# A nanobody against a YkuS family protein, swap by swap

One leucine, set in a loop of the target, touches three side chains of the starting nanobody. The target is a YkuS family protein from Bacillota, and the site extends from that loop across a strand to a helix. None of these binders has been made or assayed, so every structure and binding effect here is a prediction.

Target sequence: MNNKIVVENTLNSHIDFLKNSGYDVHKLYQNKNLNNIQSNVYDAIVISSLANTPMSSNNLPNTPIIEAEGKTPEEVYDMIKTNIQ

Starting nanobody: QVQLQESGGGLVQAGGSLRLSCAASERISSLNTIGWFRQGPGKEREFAAAIFPRLGLTYYADSVKGRFTISRDNDKNTVYLQMNSLKPDDTAVYYCAARRSDVIFIPTGPSKYDYWGQGTQVTVSS

Numbering is sequential along each chain, without an antibody scheme. The leucine is target Leu60, met by binder Leu57 in CDR2 and by Ile104 and Ile106 in CDR3. Binder Arg54 adds a salt bridge to target Glu67. All swaps are in the binder.

## Candidate 1: I104K

Binder Ile104 rests against target Leu50, Leu60, Ile65 and Glu67, and hydrogen bonds to Ile65, backbone to backbone. I104K renders the binder far less potent in the prediction. No reliable pose emerges, but a charge is probably costly among these aliphatic side chains, even with Glu67 nearby.

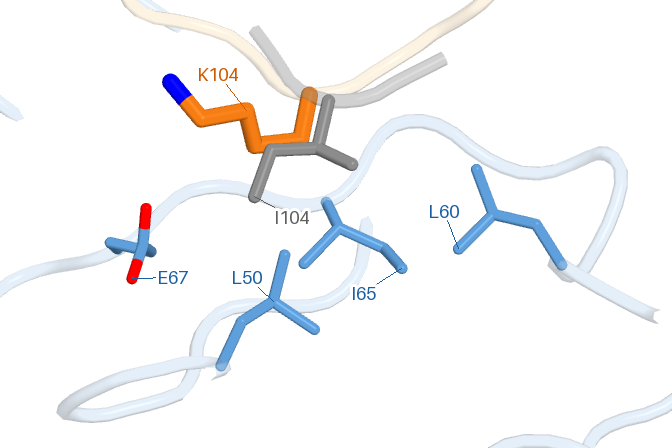
I104K, with the old side chain gray, the new one orange, and target Leu50, Leu60, Ile65 and Glu67 blue. Only one of the repeated predictions is pictured each time, with dashes for its possible hydrogen bonds; the description keeps to bonds found in a majority of the models.

## Candidate 2: I104A

The same isoleucine is now cut back to a methyl. The I104A mutation roughly spares predicted affinity, and the starting design remains the current lead. Ala104 keeps the backbone bond and the contact with target Leu60, while binder Ser101 gains a hydrogen bond to target Asn83. Backbone pairing may matter more than bulk here, or the new bond may compensate.

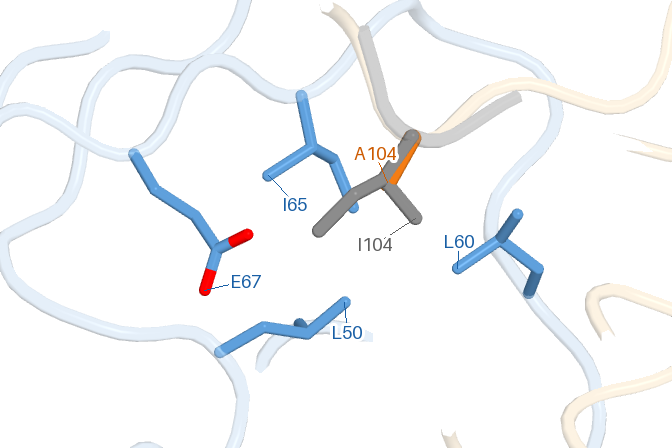
I104A beside target Leu50, Leu60, Ile65 and Glu67.

## Candidate 3: L57Y

Binder Leu57 touches only target Leu60. For L57Y, the model expects binding to rise, and this becomes the current lead. The tyrosine reaches target Leu50, Met55, Asn58 and Leu60. Binder Leu55 also picks up target Ala51, and binder Gly56 bonds through its backbone to target Asn58. The broad ring seems to cover more of the loop than leucine can.

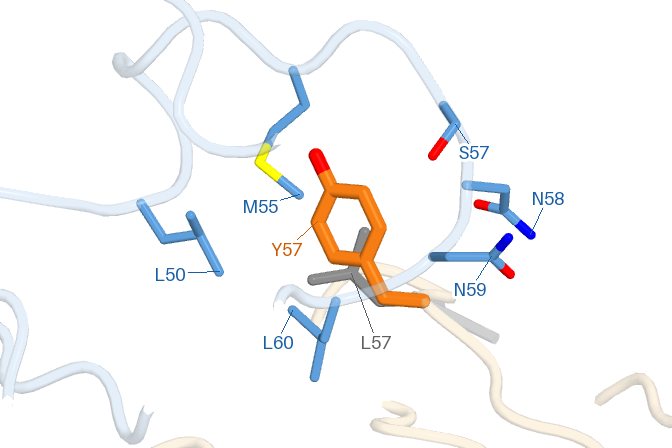
L57Y among target Leu50, Met55, Asn58 and Leu60.

## Candidate 4: L55D/Y57T

Binder Leu55 lies against target Leu50 and Ala51, near the loop-covering Tyr57. According to the structural model, L55D/Y57T greatly decreases binding. There is no dependable pose, and neither swap is isolated. Together they presumably strip too much nonpolar surface from CDR2.

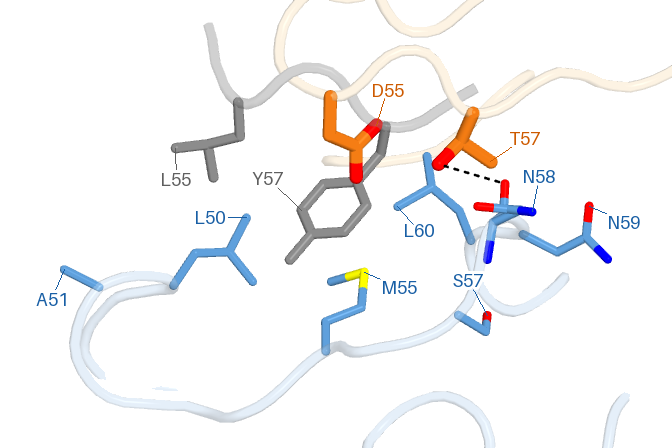
L55D/Y57T with target Leu50, Ala51, Met55, Asn58 and Leu60.

## Candidate 5: V103L/F105P

In CDR3, Val103 contacts target Pro64, Ile66 and Asn83, and Phe105 contacts target Asn62 and Pro64. If V103L/F105P is made, the binder is expected to bind far worse. The model cannot place it with confidence. Proline could distort the backbone pairing next door at binder Ile104, though the leucine may also contribute.

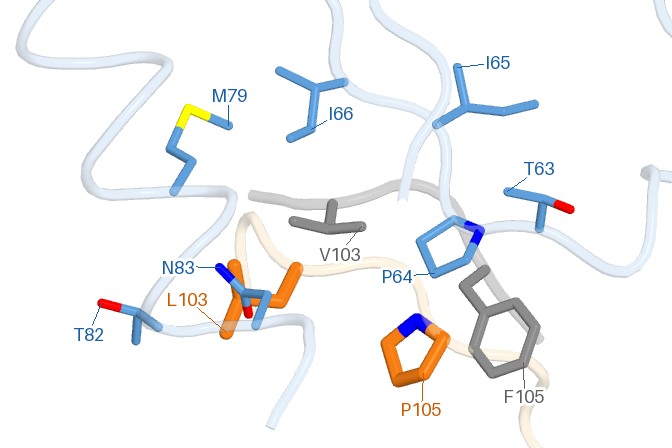
V103L/F105P laid onto the earlier design's pose, near target Pro64, Ile65, Ile66 and Asn83.

## Candidate 6: Y57Q

Glutamine replaces the binder ring spanning target Leu50, Met55, Asn58 and Leu60. Y57Q is predicted to render the binder less potent. Gln57 keeps three partners but misses Leu50. The bond from binder Gly56 to target Asn58 also goes, as does the contact of binder Phe105 with target Asn62. A flexible amide apparently offers less packing surface than a ring.

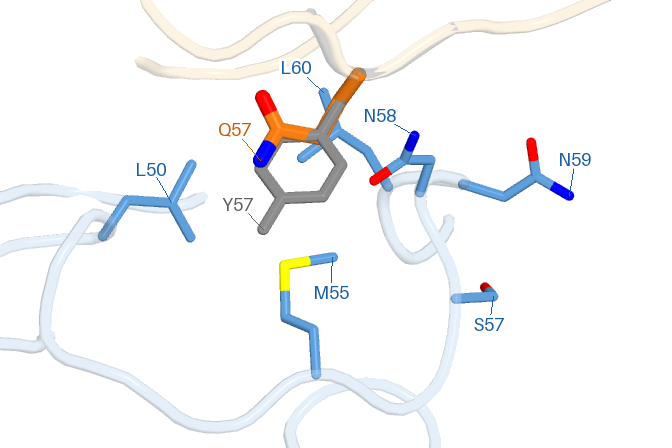
Y57Q facing target Leu50, Met55, Asn58 and Leu60.

## Candidate 7: I104L/F105L

Leucines replace binder Ile104, on the target strand, and Phe105, against target Asn62 and Pro64. The I104L/F105L mutation severely compromises computed affinity. Leu105 retains both partners, while Leu104 keeps the backbone bond but loses target Leu60. Altered branching at 104 may be responsible, but this pair alone cannot settle that.

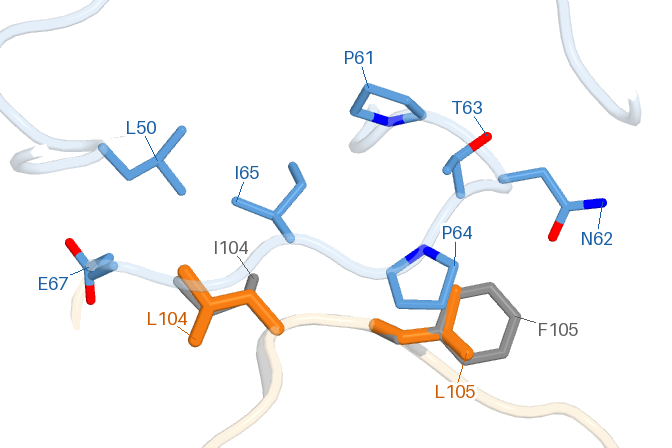
I104L/F105L with target Leu50, Asn62, Pro64, Ile65 and Glu67.

## Candidate 8: Y57M

Binder Tyr57, spread across the target loop, now becomes a flexible, nonpolar methionine. For Y57M, the model expects binding to fall. Met57 touches only target Leu60, and binder Gly56 and Thr58 lose their backbone bonds to target Asn58. Hydrophobicity alone seems insufficient, and the ring may help seat its neighbours.

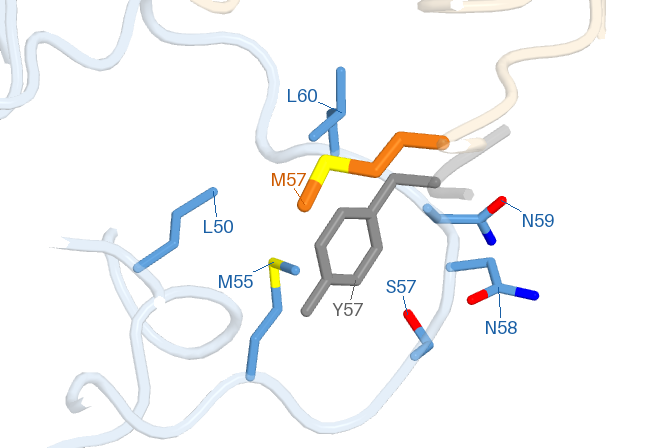
Y57M beside target Leu50, Met55, Asn58 and Leu60.

## Candidate 9: Y57E

Glutamate takes the same tyrosine's place by target Leu50 and Met55. According to the structural model, Y57E sharply decreases binding. Glu57 retains only target Asn58 and Leu60, and the same two backbone bonds disappear. The drop exceeds that for the similarly sized glutamine, suggesting an added penalty for negative charge.

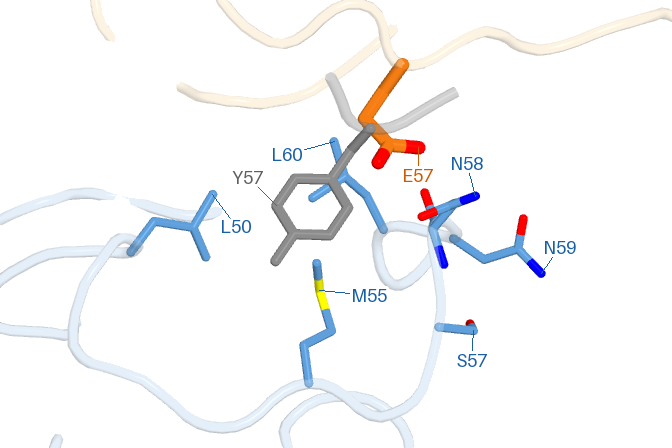
Y57E near target Leu50, Met55, Asn58 and Leu60.

## Candidate 10: F52P

Binder Phe52, in CDR2, only grazes target Leu50 and Leu60. If F52P is made, binding is predicted to be far worse. Pro52 still brushes Leu60, but binder Leu55 leaves target Ala51, and both backbone bonds to target Asn58 are lost. Proline probably reshapes CDR2, displacing residues that do more of the binding.

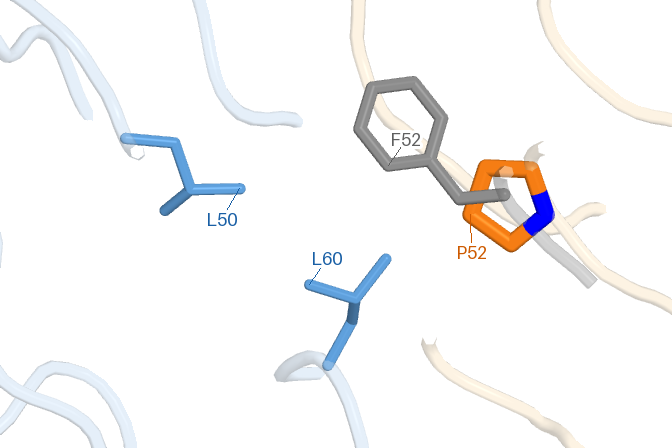
F52P with target Leu50 and Leu60.

## Candidate 11: V103I

Binder Val103 sits between the target's strand and helix, against Pro64, Ile66 and Asn83. V103I renders the binder more potent in the model and joins L57Y in the current lead. Ile103 has the same partners, so the contacts do not explain the gain. Its extra carbon may simply fill the space better.

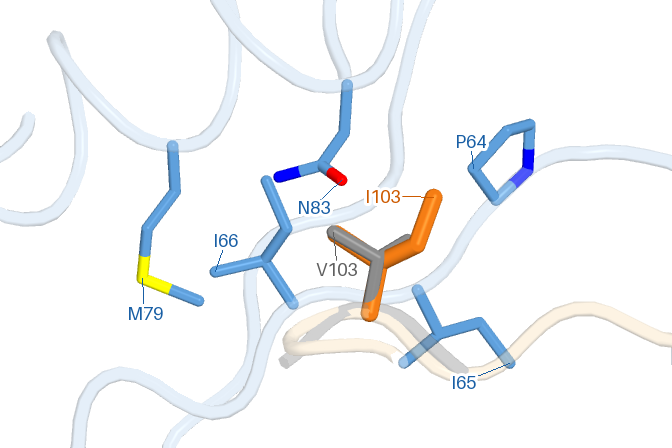
V103I among target Pro64, Ile66, Met79 and Asn83.

## Candidate 12: I104L

This time binder Ile104, touching target Leu50, Leu60, Ile65 and Glu67, becomes leucine on its own. The I104L mutation heavily compromises predicted affinity. Leu104 again keeps the backbone bond and loses Leu60, while binder Ile103 gains target Met79. Since alanine is tolerated, the likely problem is a poorly fitting shape.

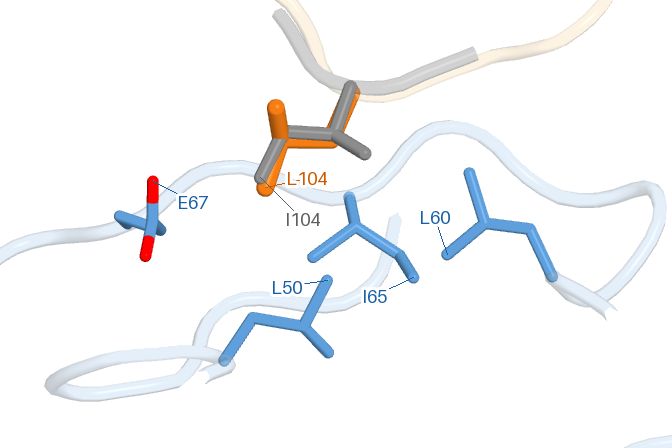
I104L against target Leu50, Leu60, Ile65 and Glu67.

## Candidate 13: G56K

Binder Gly56 bonds through its backbone to target Asn58. For G56K, the model expects binding to fall steeply. Lys56 finds no lasting partner, and binder Tyr57 loses target Leu50 and Met55, although binder Lys112 gains target Gln85. Glycine may permit a CDR2 turn that lysine strains.

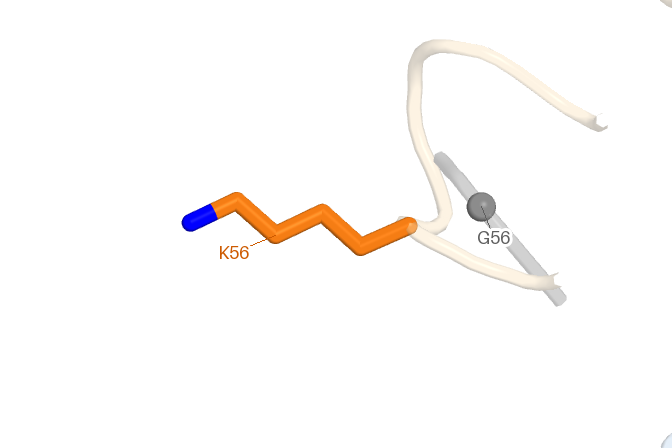
G56K, with no target residue close enough to be drawn.

## Candidate 14: I104W

Tryptophan replaces binder Ile104 between the target's strand and its Leu50 and Leu60. According to the structural model, I104W greatly decreases binding. Trp104 keeps the backbone bond and adds a hydrogen bond to target Glu67, but it loses Leu60, and CDR2 sheds contacts with target Leu50, Ala51 and Asn58. The indole is probably too bulky for this space.

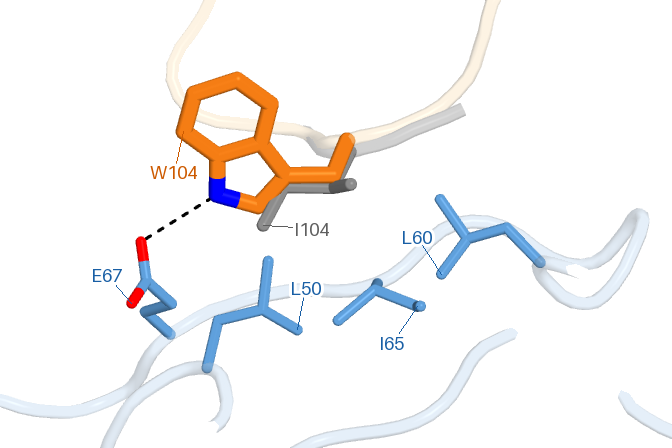
I104W beside target Leu50, Leu60, Ile65 and Glu67.

## Candidate 15: F105W/I106N

Binder Phe105 lies on target Asn62 and Pro64, and binder Ile106 on target Leu60. If F105W/I106N is made, the binder is expected to bind better, and both swaps enter the current lead.

The pose shifts. Trp105 spans target Pro64 and Ile84, while Asn106 hydrogen bonds to target Asn62 and the Leu60 backbone. CDR2 gives up some contacts, including the Gly56 bond, but binder Tyr57 now bonds to the backbone of target Leu50, and binder Thr58 to target Ser57. A larger ring reaching the helix and an amide satisfying the loop could both help, and their shares cannot be separated.

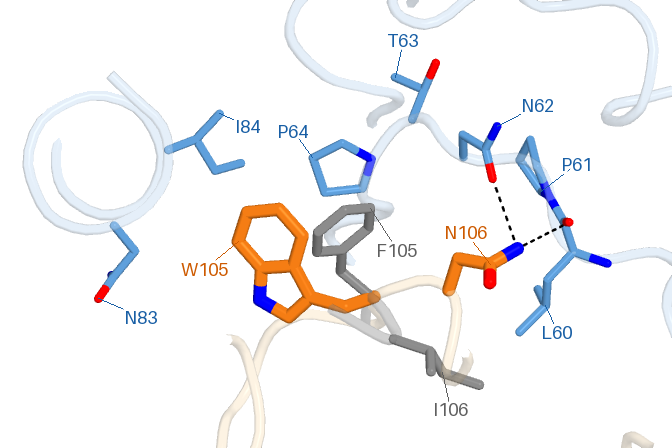
F105W/I106N with target Leu60, Asn62, Pro64 and Ile84.

## Candidate 16: Y59N/I103V

In this pose, binder Tyr59 contacts target Asn58 and Leu60 and bonds to the target backbone at Asn59 and Leu60. Binder Ile103 touches target Asn83 and Ile84. Y59N/I103V leaves the binder about equally potent in the prediction, so the current lead stands. The new asparagine only skims the loop, while Val103 keeps both partners and adds target Ile66. Binder Ile104 loses target Leu60, and Asn106 its bond to target Asn62. The contacts do not readily explain why these losses cost so little, though the swaps may offset each other.

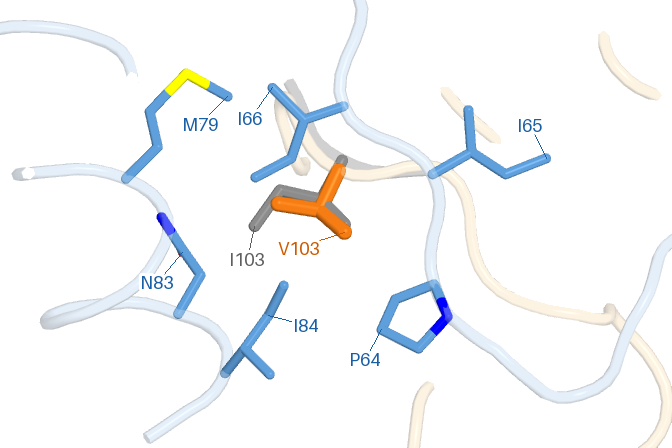
I103V near target Pro64, Ile66, Asn83 and Ile84.

## What this target wants

The best design is candidate 15, carrying L57Y/V103I/F105W/I106N. Its interface is confidently modelled, and its predicted binding is far better than the starting nanobody's.

Final sequence: QVQLQESGGGLVQAGGSLRLSCAASERISSLNTIGWFRQGPGKEREFAAAIFPRLGYTYYADSVKGRFTISRDNDKNTVYLQMNSLKPDDTAVYYCAARRSDIIWNPTGPSKYDYWGQGTQVTVSS

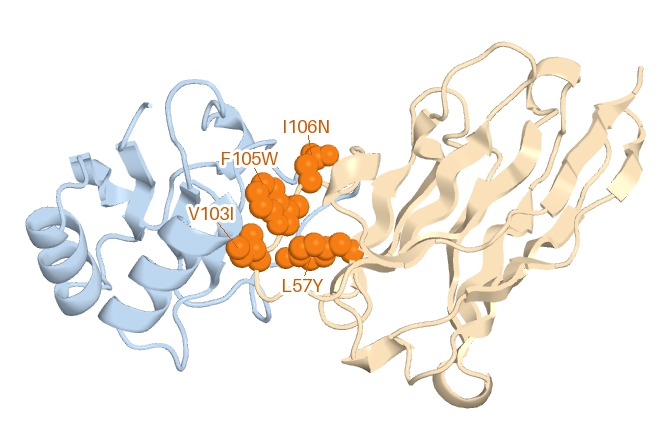
The final complex, with the target pale blue, the binder pale orange and the side chains changed from the start as orange spheres.

In CDR3, the predictions favor isoleucine at 104, paired with the backbone of target Ile65 and touching target Leu50 and Leu60. Alanine is tolerated there, but leucine, tryptophan and lysine are strongly disfavored. They also favor tryptophan at 105 together with asparagine at 106, and a beta-branched nonpolar residue at 103, where isoleucine beats valine as a single swap.

In CDR2, they favor tyrosine at 57, whose ring covers target Met55 and Leu60 while it bonds to the target backbone at Leu50 and Thr53. Binder Phe52, Leu55 and Gly56 are best kept, although Leu55 is only changed in a pair. Binder Tyr59 may be replaceable, and the Arg54 salt bridge persists untested. The predictions argue against negative charge at 57, lysine at 56 and proline beside the contact residues of either loop.